# Antibody swaps against a ParB/Sulfiredoxin domain-containing protein

The target is a ParB/Sulfiredoxin domain-containing protein from unclassified Kyanoviridae.

Target sequence: MMKILDKVTWINPNLCDPPHKVTHLEKFLELCDMFYTIGWDISKPPLLGYPIYKKIQLISGSHRWAAAVRANIKIPVIIYSYEQIYEIWGSDTWLLILDTAKNIKYN

Starting antibody Fv, with VH and VL each numbered sequentially: VH: EVQLLESGGGLVQPGGSLRLSCAVSGITGSRFPVNWVRQAPGKGLEWIGIILVNGETEYATWAKGRFTISRDNSKNTVYLQMNSLRAEDTAVYYCARLDSGGLGFFLLDLWGQGTLVTVSS VL: DIQMTQSPSSVSASVGDRVTITCQSSPSSDDLSVSWYQQKPGKAPKLLIYEASNLQSGVPSRFSGSGSGTDFTLTISSLQPEDFATYYCGGFDIYYEVQTFGGGTKVEIK

Folding the sequences together gives this model.
């Protein structure tokens, strides 16, 4: 298991994009109630994401993200570089994204 | 086209050991995490473990200590070492690619044909 | 520690019927990447649906998936003879790097 907790950053959820729309209303509302009363549940894993332009694209946690936006609380995120993602999971898709990201600075 | 092919299955006595291979062929330079999944006769799919591109591994709790996954990138091959085999380890063993296409999608989109391991006295 | 509870364990249906298969994660996890697989006898599983609702390339449009959170559904809108198979839900937890599967649903054609 990776030591993911060593690189957690608490950020404003409005600086993130969710991976998909919230589709489970009762789950969303339960999370909202919890976040309003006690804040983020640190017994659960942090969110995972990677940088795209000026935002963080989240890999999962659409309901936790949405509830945090509503409750106006910061969220703990582990932010991967494109190189880290490629080194762990590989894929030609990530290699192409990495090459594109490297070229954005010069255009 | 990327393909996975398991080999090394066969008949083994209880208490024995066996090493399975998952050969990766196709597009040169492509690397991905590989899972091992088994299926006993007439039963469902059972996850054994995963090896990531960087060589880190994770296992199902029941497999820890008896099963070890490794990879040899020079041979494009992933291995499953099985020790202290029991009759209940009799199954078809599959390797499967974990694809992270579009990041946020983690799925087993490519499977080998499987190799049969029979543990019997 | 995530379990996927799949139901029903089997279903008998006629060609043209709508078939619905459910899968529930326990404990509740919003962070599973959920997929559905089809397996025919003597063959390896084949991916049908990924991320709960996305159809894999080459999969007929009569297959659809839905759900999030704890409850996930695979639907075959009009069962065809070639859909006779066993179906599995699967979940991958990216944080812990673990995969789990439901117990499977055998679809039998009358």

Every structure, gain, loss and tie described here is a computed estimate rather than a measurement.

## Round 1: VH Val53 to Ala

What does trimming this CDR-H2 side chain do?

Prediction: The design comes out about level, and the swap is dropped. Alanine loses valine's packing on target Glu87 and Ile88, but keeps the backbone hydrogen bond to Ile88 and contact with Trp89, which may matter more.

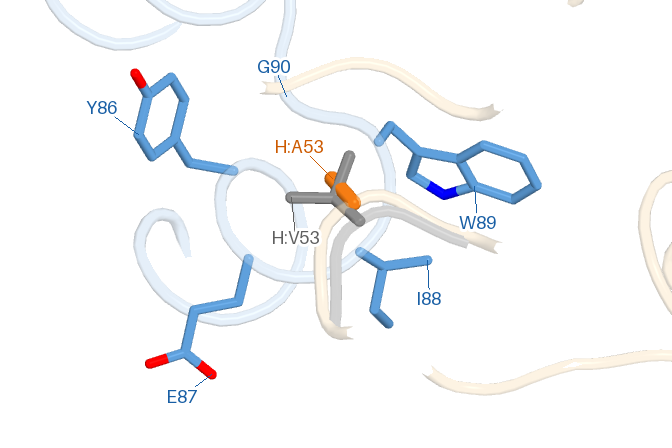
VH Val53 (old, gray) to Ala (new, orange), beside target Glu87, Ile88 and Trp89 (blue). Dashes in these pictures mark polar contacts in a single prediction; a bond that most other predictions lack is treated as absent in the text.

## Round 2: VH Pro33 to Tyr

How does an aromatic ring fare in CDR-H1?

Prediction: It makes a far poorer predicted binder. Proline rests against target Trp89, whereas tyrosine leaves no reliable placement for the antibody, perhaps because it is too bulky.

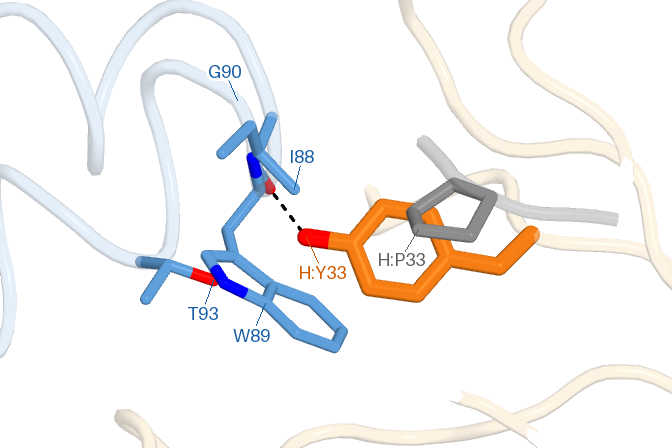
VH Pro33 to Tyr, near target Trp89.

## Round 3: VL Asp30 to Lys, Tyr95 to Gly, Glu97 to Ser

What follows from changing CDR-L1 and CDR-L3 together?

Prediction: The design falls far behind, with no dependable pose. Originally, VL Asp30 hydrogen-bonds to target His63 and Arg64, VL Tyr95 covers target Pro45 and Pro46, and VL Glu97 grazes target Met2. Charge reversal and ring removal are both plausible causes.

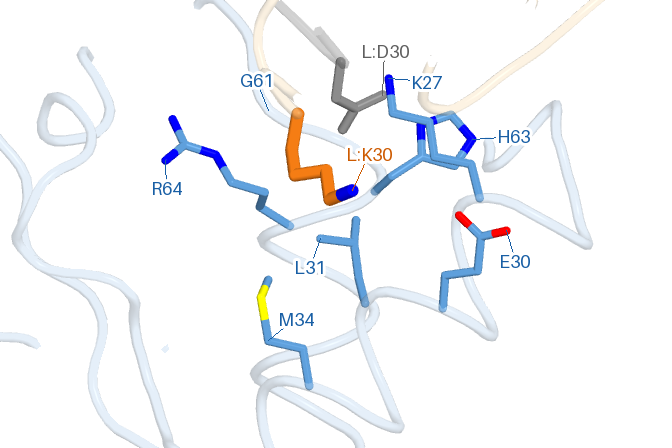
VL Asp30 to Lys, near target Lys27, His63 and Arg64.

## Round 4: VH Val53 to Ala, Gly104 to Arg

What if the alanine returns alongside a CDR-H3 arginine?

Prediction: This is a better predicted binder, and both swaps carry forward. VH Arg104 only brushes target Pro19, as glycine did Ile59, but neighbouring VH Leu103 now packs against target Trp89 and Thr93. Since the alanine alone is neutral, arginine may help by repositioning its loop.

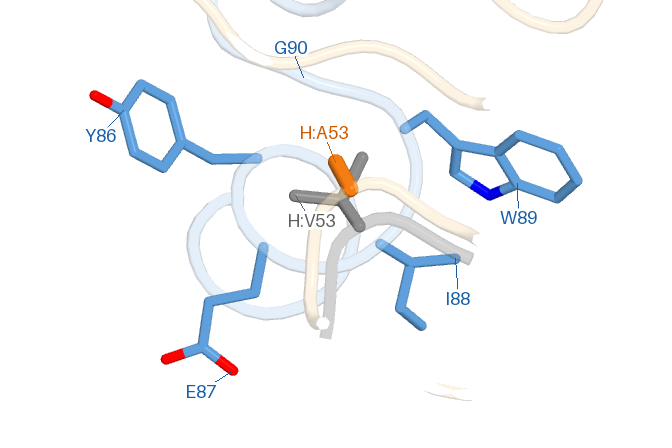
VH Val53 to Ala, beside target Ile88 and Trp89.

## Round 5: VL Glu97 to Arg

Does reversing this CDR-L3 charge matter?

Prediction: The design comes out ahead and becomes the best design so far. Glutamate has no lasting contact, and arginine merely skims target Tyr80 and Ile88, so the contacts leave the gain unexplained.

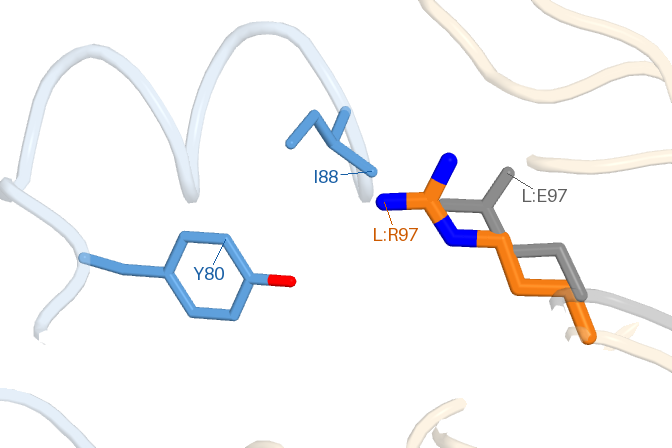
VL Glu97 to Arg, near target Tyr80 and Ile88.

## Round 6: VL Asp30 to Arg, Phe92 to Ile, Tyr95 to Pro

How does a CDR-L1 arginine combine with two fewer CDR-L3 aromatics?

Prediction: A far poorer predicted binder results. VL Arg30 loses aspartate's hydrogen bonds and its salt bridges to target Lys27 and Arg64, which may repel it. VL Ile92 loses contact with target Trp89, and VL Pro95 keeps target Leu48 but not Pro45 or Pro46.

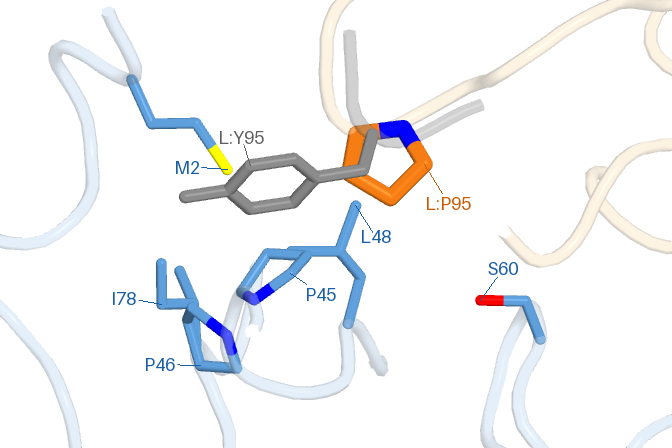
VL Tyr95 to Pro, near target Pro45, Pro46 and Leu48.

## Round 7: VL Asp31 to Leu, Ile94 to Val, Tyr96 to Phe

What do these nonpolar replacements do in CDR-L1 and CDR-L3?

Prediction: They leave the design behind. VL Leu31 trades polar bonds with target Ser60, Gly61 and Arg64 for packing on Pro45 and Leu48, possibly a poor exchange. VL Val94 also loses target Trp89, and VL Phe96 loses target Pro45.

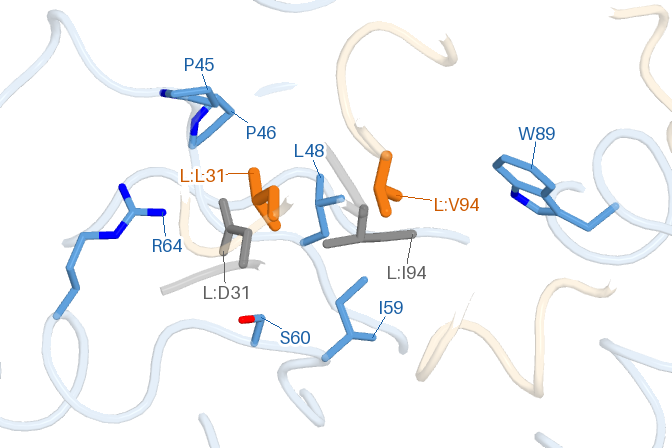
VL Asp31 to Leu and Ile94 to Val, near target Leu48, Ser60 and Trp89.

## Round 8: VH Leu52 to Gly, Leu103 to Met

What happens when leucines in CDR-H2 and CDR-H3 are replaced?

Prediction: The pair gives a poorer predicted binder. VH Met103 keeps leucine's partners, while VH Gly52 gives up most contact with target Ile88. Either that loss or methionine's flexibility could be responsible.

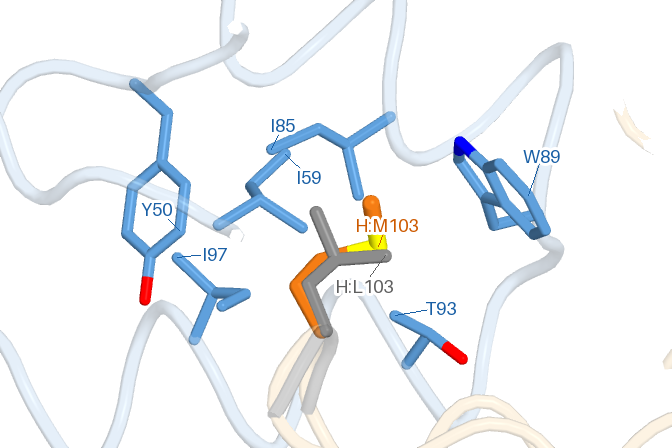
VH Leu103 to Met, among target Tyr50, Ile59 and Trp89.

## Round 9: VH Phe106 to Tyr

Does adding a hydroxyl in CDR-H3 change anything?

Prediction: The result is roughly a tie, so phenylalanine stays. The ring loses target Ile59 but still meets Trp89, which may be enough.

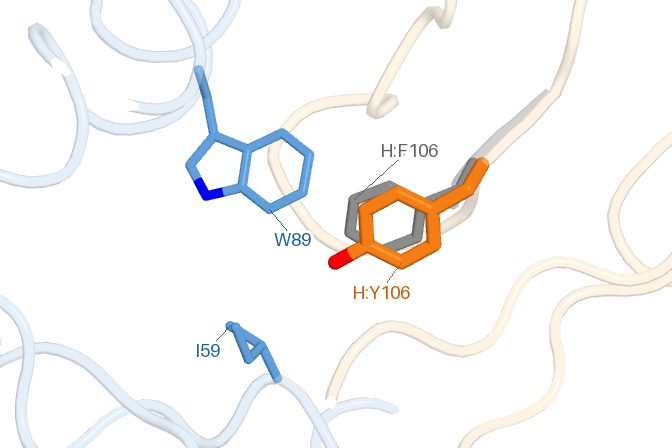
VH Phe106 to Tyr, beside target Ile59 and Trp89.

## Round 10: VL Tyr96 to Leu

How does leucine compare with this CDR-L3 ring?

Prediction: It comes out behind. Packing on target Pro45 gives way to a backbone hydrogen bond with Met1, and contacts elsewhere with target His20 and Lys27 are lost. A flat ring probably suits the proline surface better.

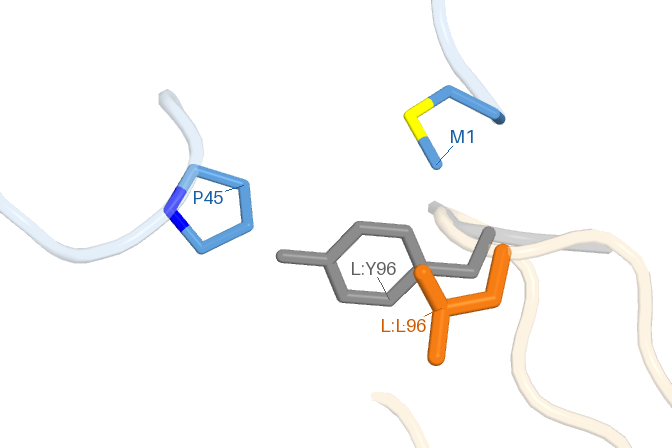
VL Tyr96 to Leu, near target Met1 and Pro45.

## Round 11: VH Ser30 to Thr, VH Phe106 to Tyr, VL Tyr96 to Phe

What do conservative swaps in CDR-H1, CDR-H3 and CDR-L3 add up to?

Prediction: They yield a poorer predicted binder. VH Thr30 touches target Asp92 but lacks serine's hydrogen bonds to it and Ser91, a possible cause. VL Phe96 retains target Pro45, and VH Tyr106, neutral alone, again loses target Ile59.

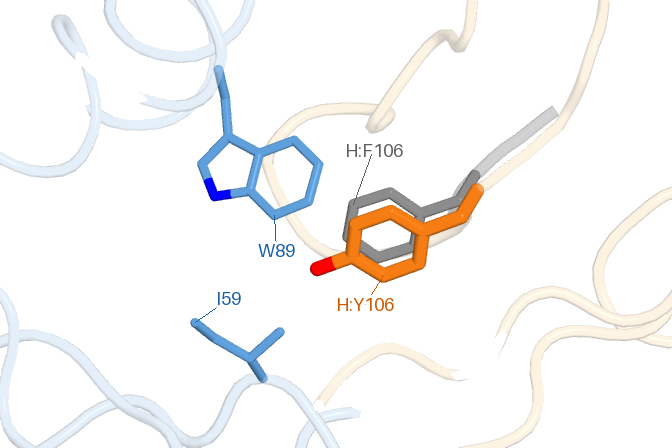
VH Phe106 to Tyr, with target Ile59 and Trp89.

## Round 12: VL Asp30 to Gln, Asp31 to Phe

What if both these CDR-L1 charges go?

Prediction: The design trails the best design so far. VL Gln30 still hydrogen-bonds to target Arg64, and VL Phe31 lies against target Leu47, Leu48 and Ser60. Apparently this cannot replace the salt bridges to target Lys27 and Arg64.

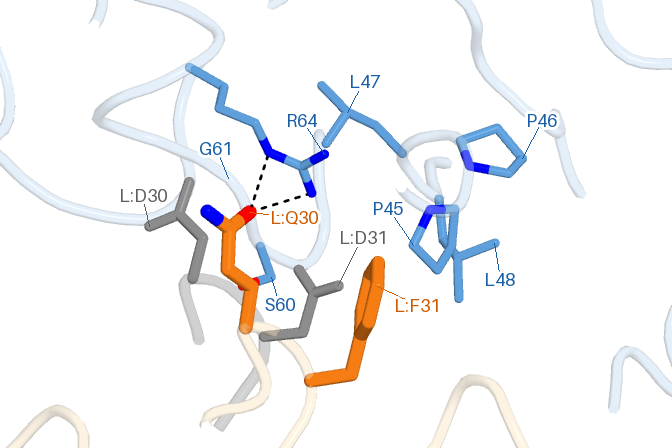
VL Asp30 to Gln and Asp31 to Phe, near target Leu48, Ser60 and Arg64.

## Round 13: VH Ala53 to Phe, VL Asp30 to Asn, VL Asp31 to Asn

How do CDR-L1 amides fare alongside a CDR-H2 ring?

Prediction: Together they come out behind. VH Phe53 exchanges target Trp89 for Tyr86, Glu87 and Gly90. The asparagines, similar in shape to aspartate, hydrogen-bond to target Ser60 but form no salt bridges, suggesting that charge matters.

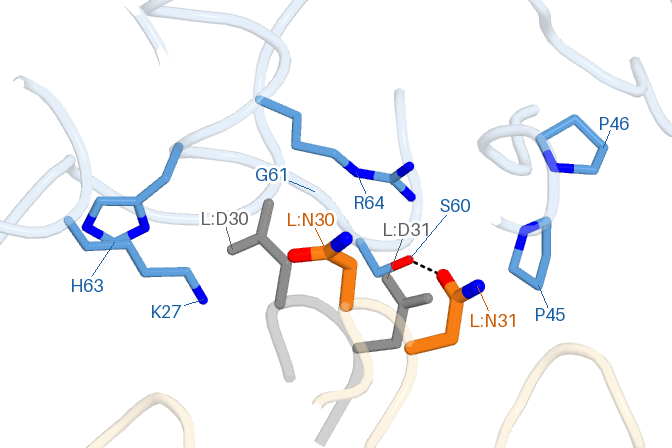
VL Asp30 and Asp31 to Asn, near target Lys27, Ser60 and Arg64.

## Round 14: VH Arg31 to Gly, VH Phe32 to Gly, VL Asp93 to Tyr

What comes of two CDR-H1 glycines and a CDR-L3 tyrosine?

Prediction: They make a better predicted binder, and all three are kept. None of these positions has much target contact before or after. VH Ser30 gains backbone hydrogen bonds with target Ser91, although VL Asp31 loses its salt bridge to target Arg64. The glycines may let their loop settle closer, but no swap is tested alone.

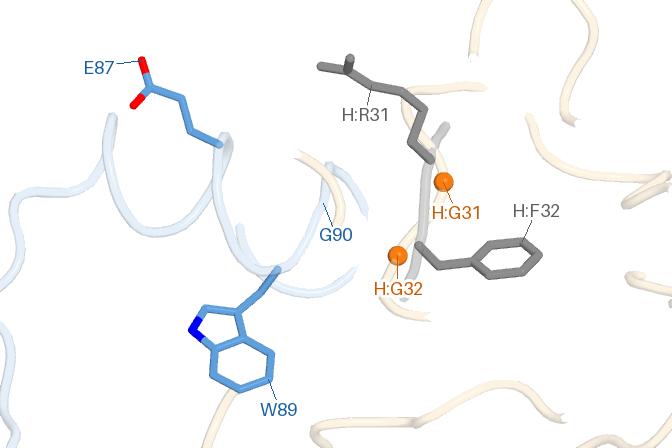
VH Arg31 and Phe32 to Gly, near target Trp89 and Gly90.

## Round 15: VH Ser30 to Asn, VH Leu103 to Ile, VL Tyr95 to Phe

How do related side chains perform in CDR-H1, CDR-H3 and CDR-L3?

Prediction: The design lands far behind. VH Asn30 loses a hydrogen bond to target Ser91, VH Ile103 no longer reaches target Ile97, and VL Phe95 loses target Met1 and Met2. These modest losses may compound, though they hardly explain so large a drop.

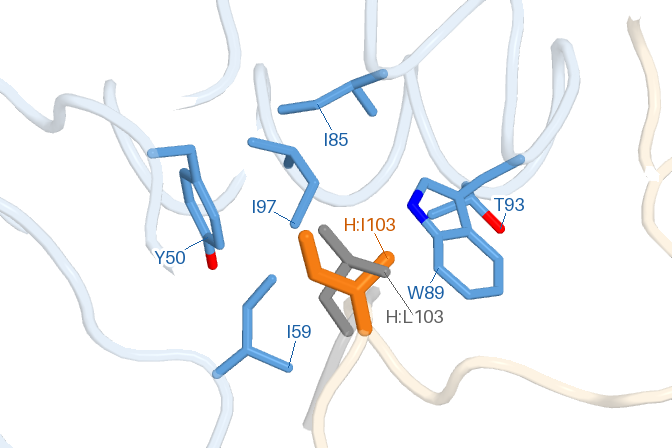
VH Leu103 to Ile, among target Tyr50, Trp89 and Ile97.

## Round 16: VL Asp30 to Leu, Asp31 to Tyr

What do larger, uncharged residues do in CDR-L1?

Prediction: This is a poorer predicted binder, and it docks differently. The aspartates' bonds around target Ser60, His63 and Arg64 give way to contacts with Val8, Ile42 and Pro46, suggesting that they help set the orientation.

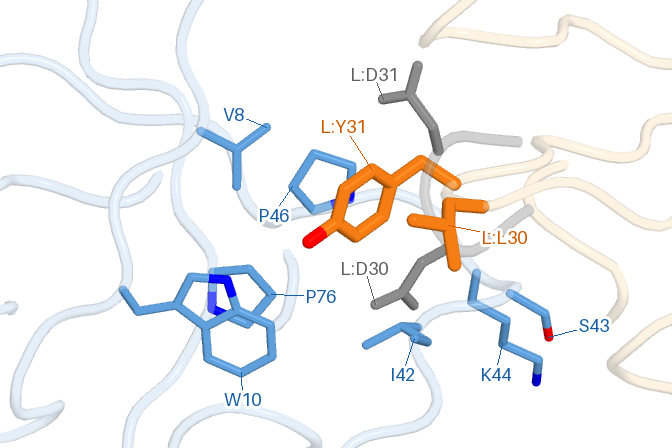
VL Asp30 to Leu and Asp31 to Tyr, near target Val8, Ile42 and Pro46, with the old binder overlaid on the new pose.

## Round 17: VH Leu103 to Tyr

How does tyrosine compare at this CDR-H3 position?

Prediction: It comes out far behind. Leucine nestles among target Tyr50, Ile59, Ile85, Trp89, Thr93 and Ile97, whereas tyrosine meets only Tyr50 and Gln57. It is probably too large or polar for this mostly hydrophobic pocket.

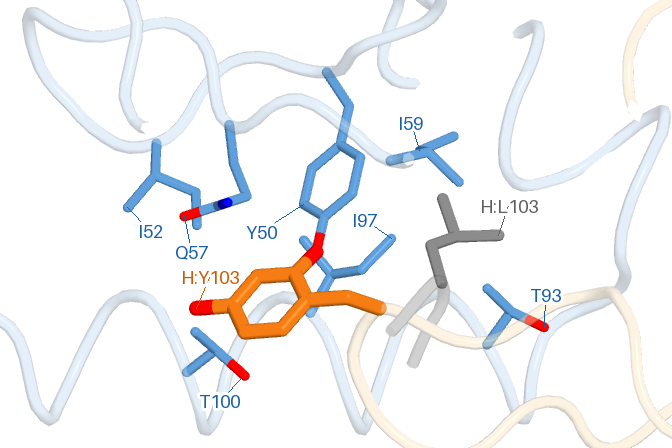
VH Leu103 to Tyr, near target Tyr50, Gln57 and Ile59.

## What does this target want from a binder?

The best design overall, from round 14, is a far better predicted binder than the start and has a confidently modelled interface. In VH it carries Arg31 to Gly, Phe32 to Gly, Val53 to Ala and Gly104 to Arg. In VL it carries Asp93 to Tyr and Glu97 to Arg.

Final sequence: VH: EVQLLESGGGLVQPGGSLRLSCAVSGITGSGGPVNWVRQAPGKGLEWIGIILANGETEYATWAKGRFTISRDNSKNTVYLQMNSLRAEDTAVYYCARLDSGGLRFFLLDLWGQGTLVTVSS VL: DIQMTQSPSSVSASVGDRVTITCQSSPSSDDLSVSWYQQKPGKAPKLLIYEASNLQSGVPSRFSGSGSGTDFTLTISSLQPEDFATYYCGGFYIYYRVQTFGGGTKVEIK

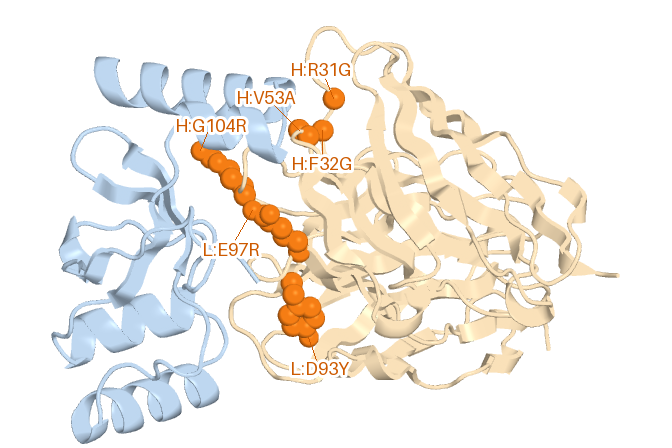
The final complex, with the target pale blue, the binder pale orange and side chains changed from the start as orange spheres.

The predictions favor closely fitted hydrophobic residues around target Trp89: leucine at VH 103, proline at VH 33, phenylalanine or tyrosine at VH 106, and probably leucine at VH 52. Backbone hydrogen bonds from VH Ser30, Ala53 and Asn54 border this patch.

In VL, they favor tyrosines at 95 and 96 against target Pro45, and aspartates at 30 and 31 facing target Ser60, His63 and Arg64. Every round replacing either aspartate falls behind, although neither is changed alone.

The predicted gains come mostly from positions with little direct contact, perhaps through loop shape. The changes to avoid are tyrosine at VH 33 or 103, removing the rings at VL 95 or 96, and neutralizing or reversing the CDR-L1 charges.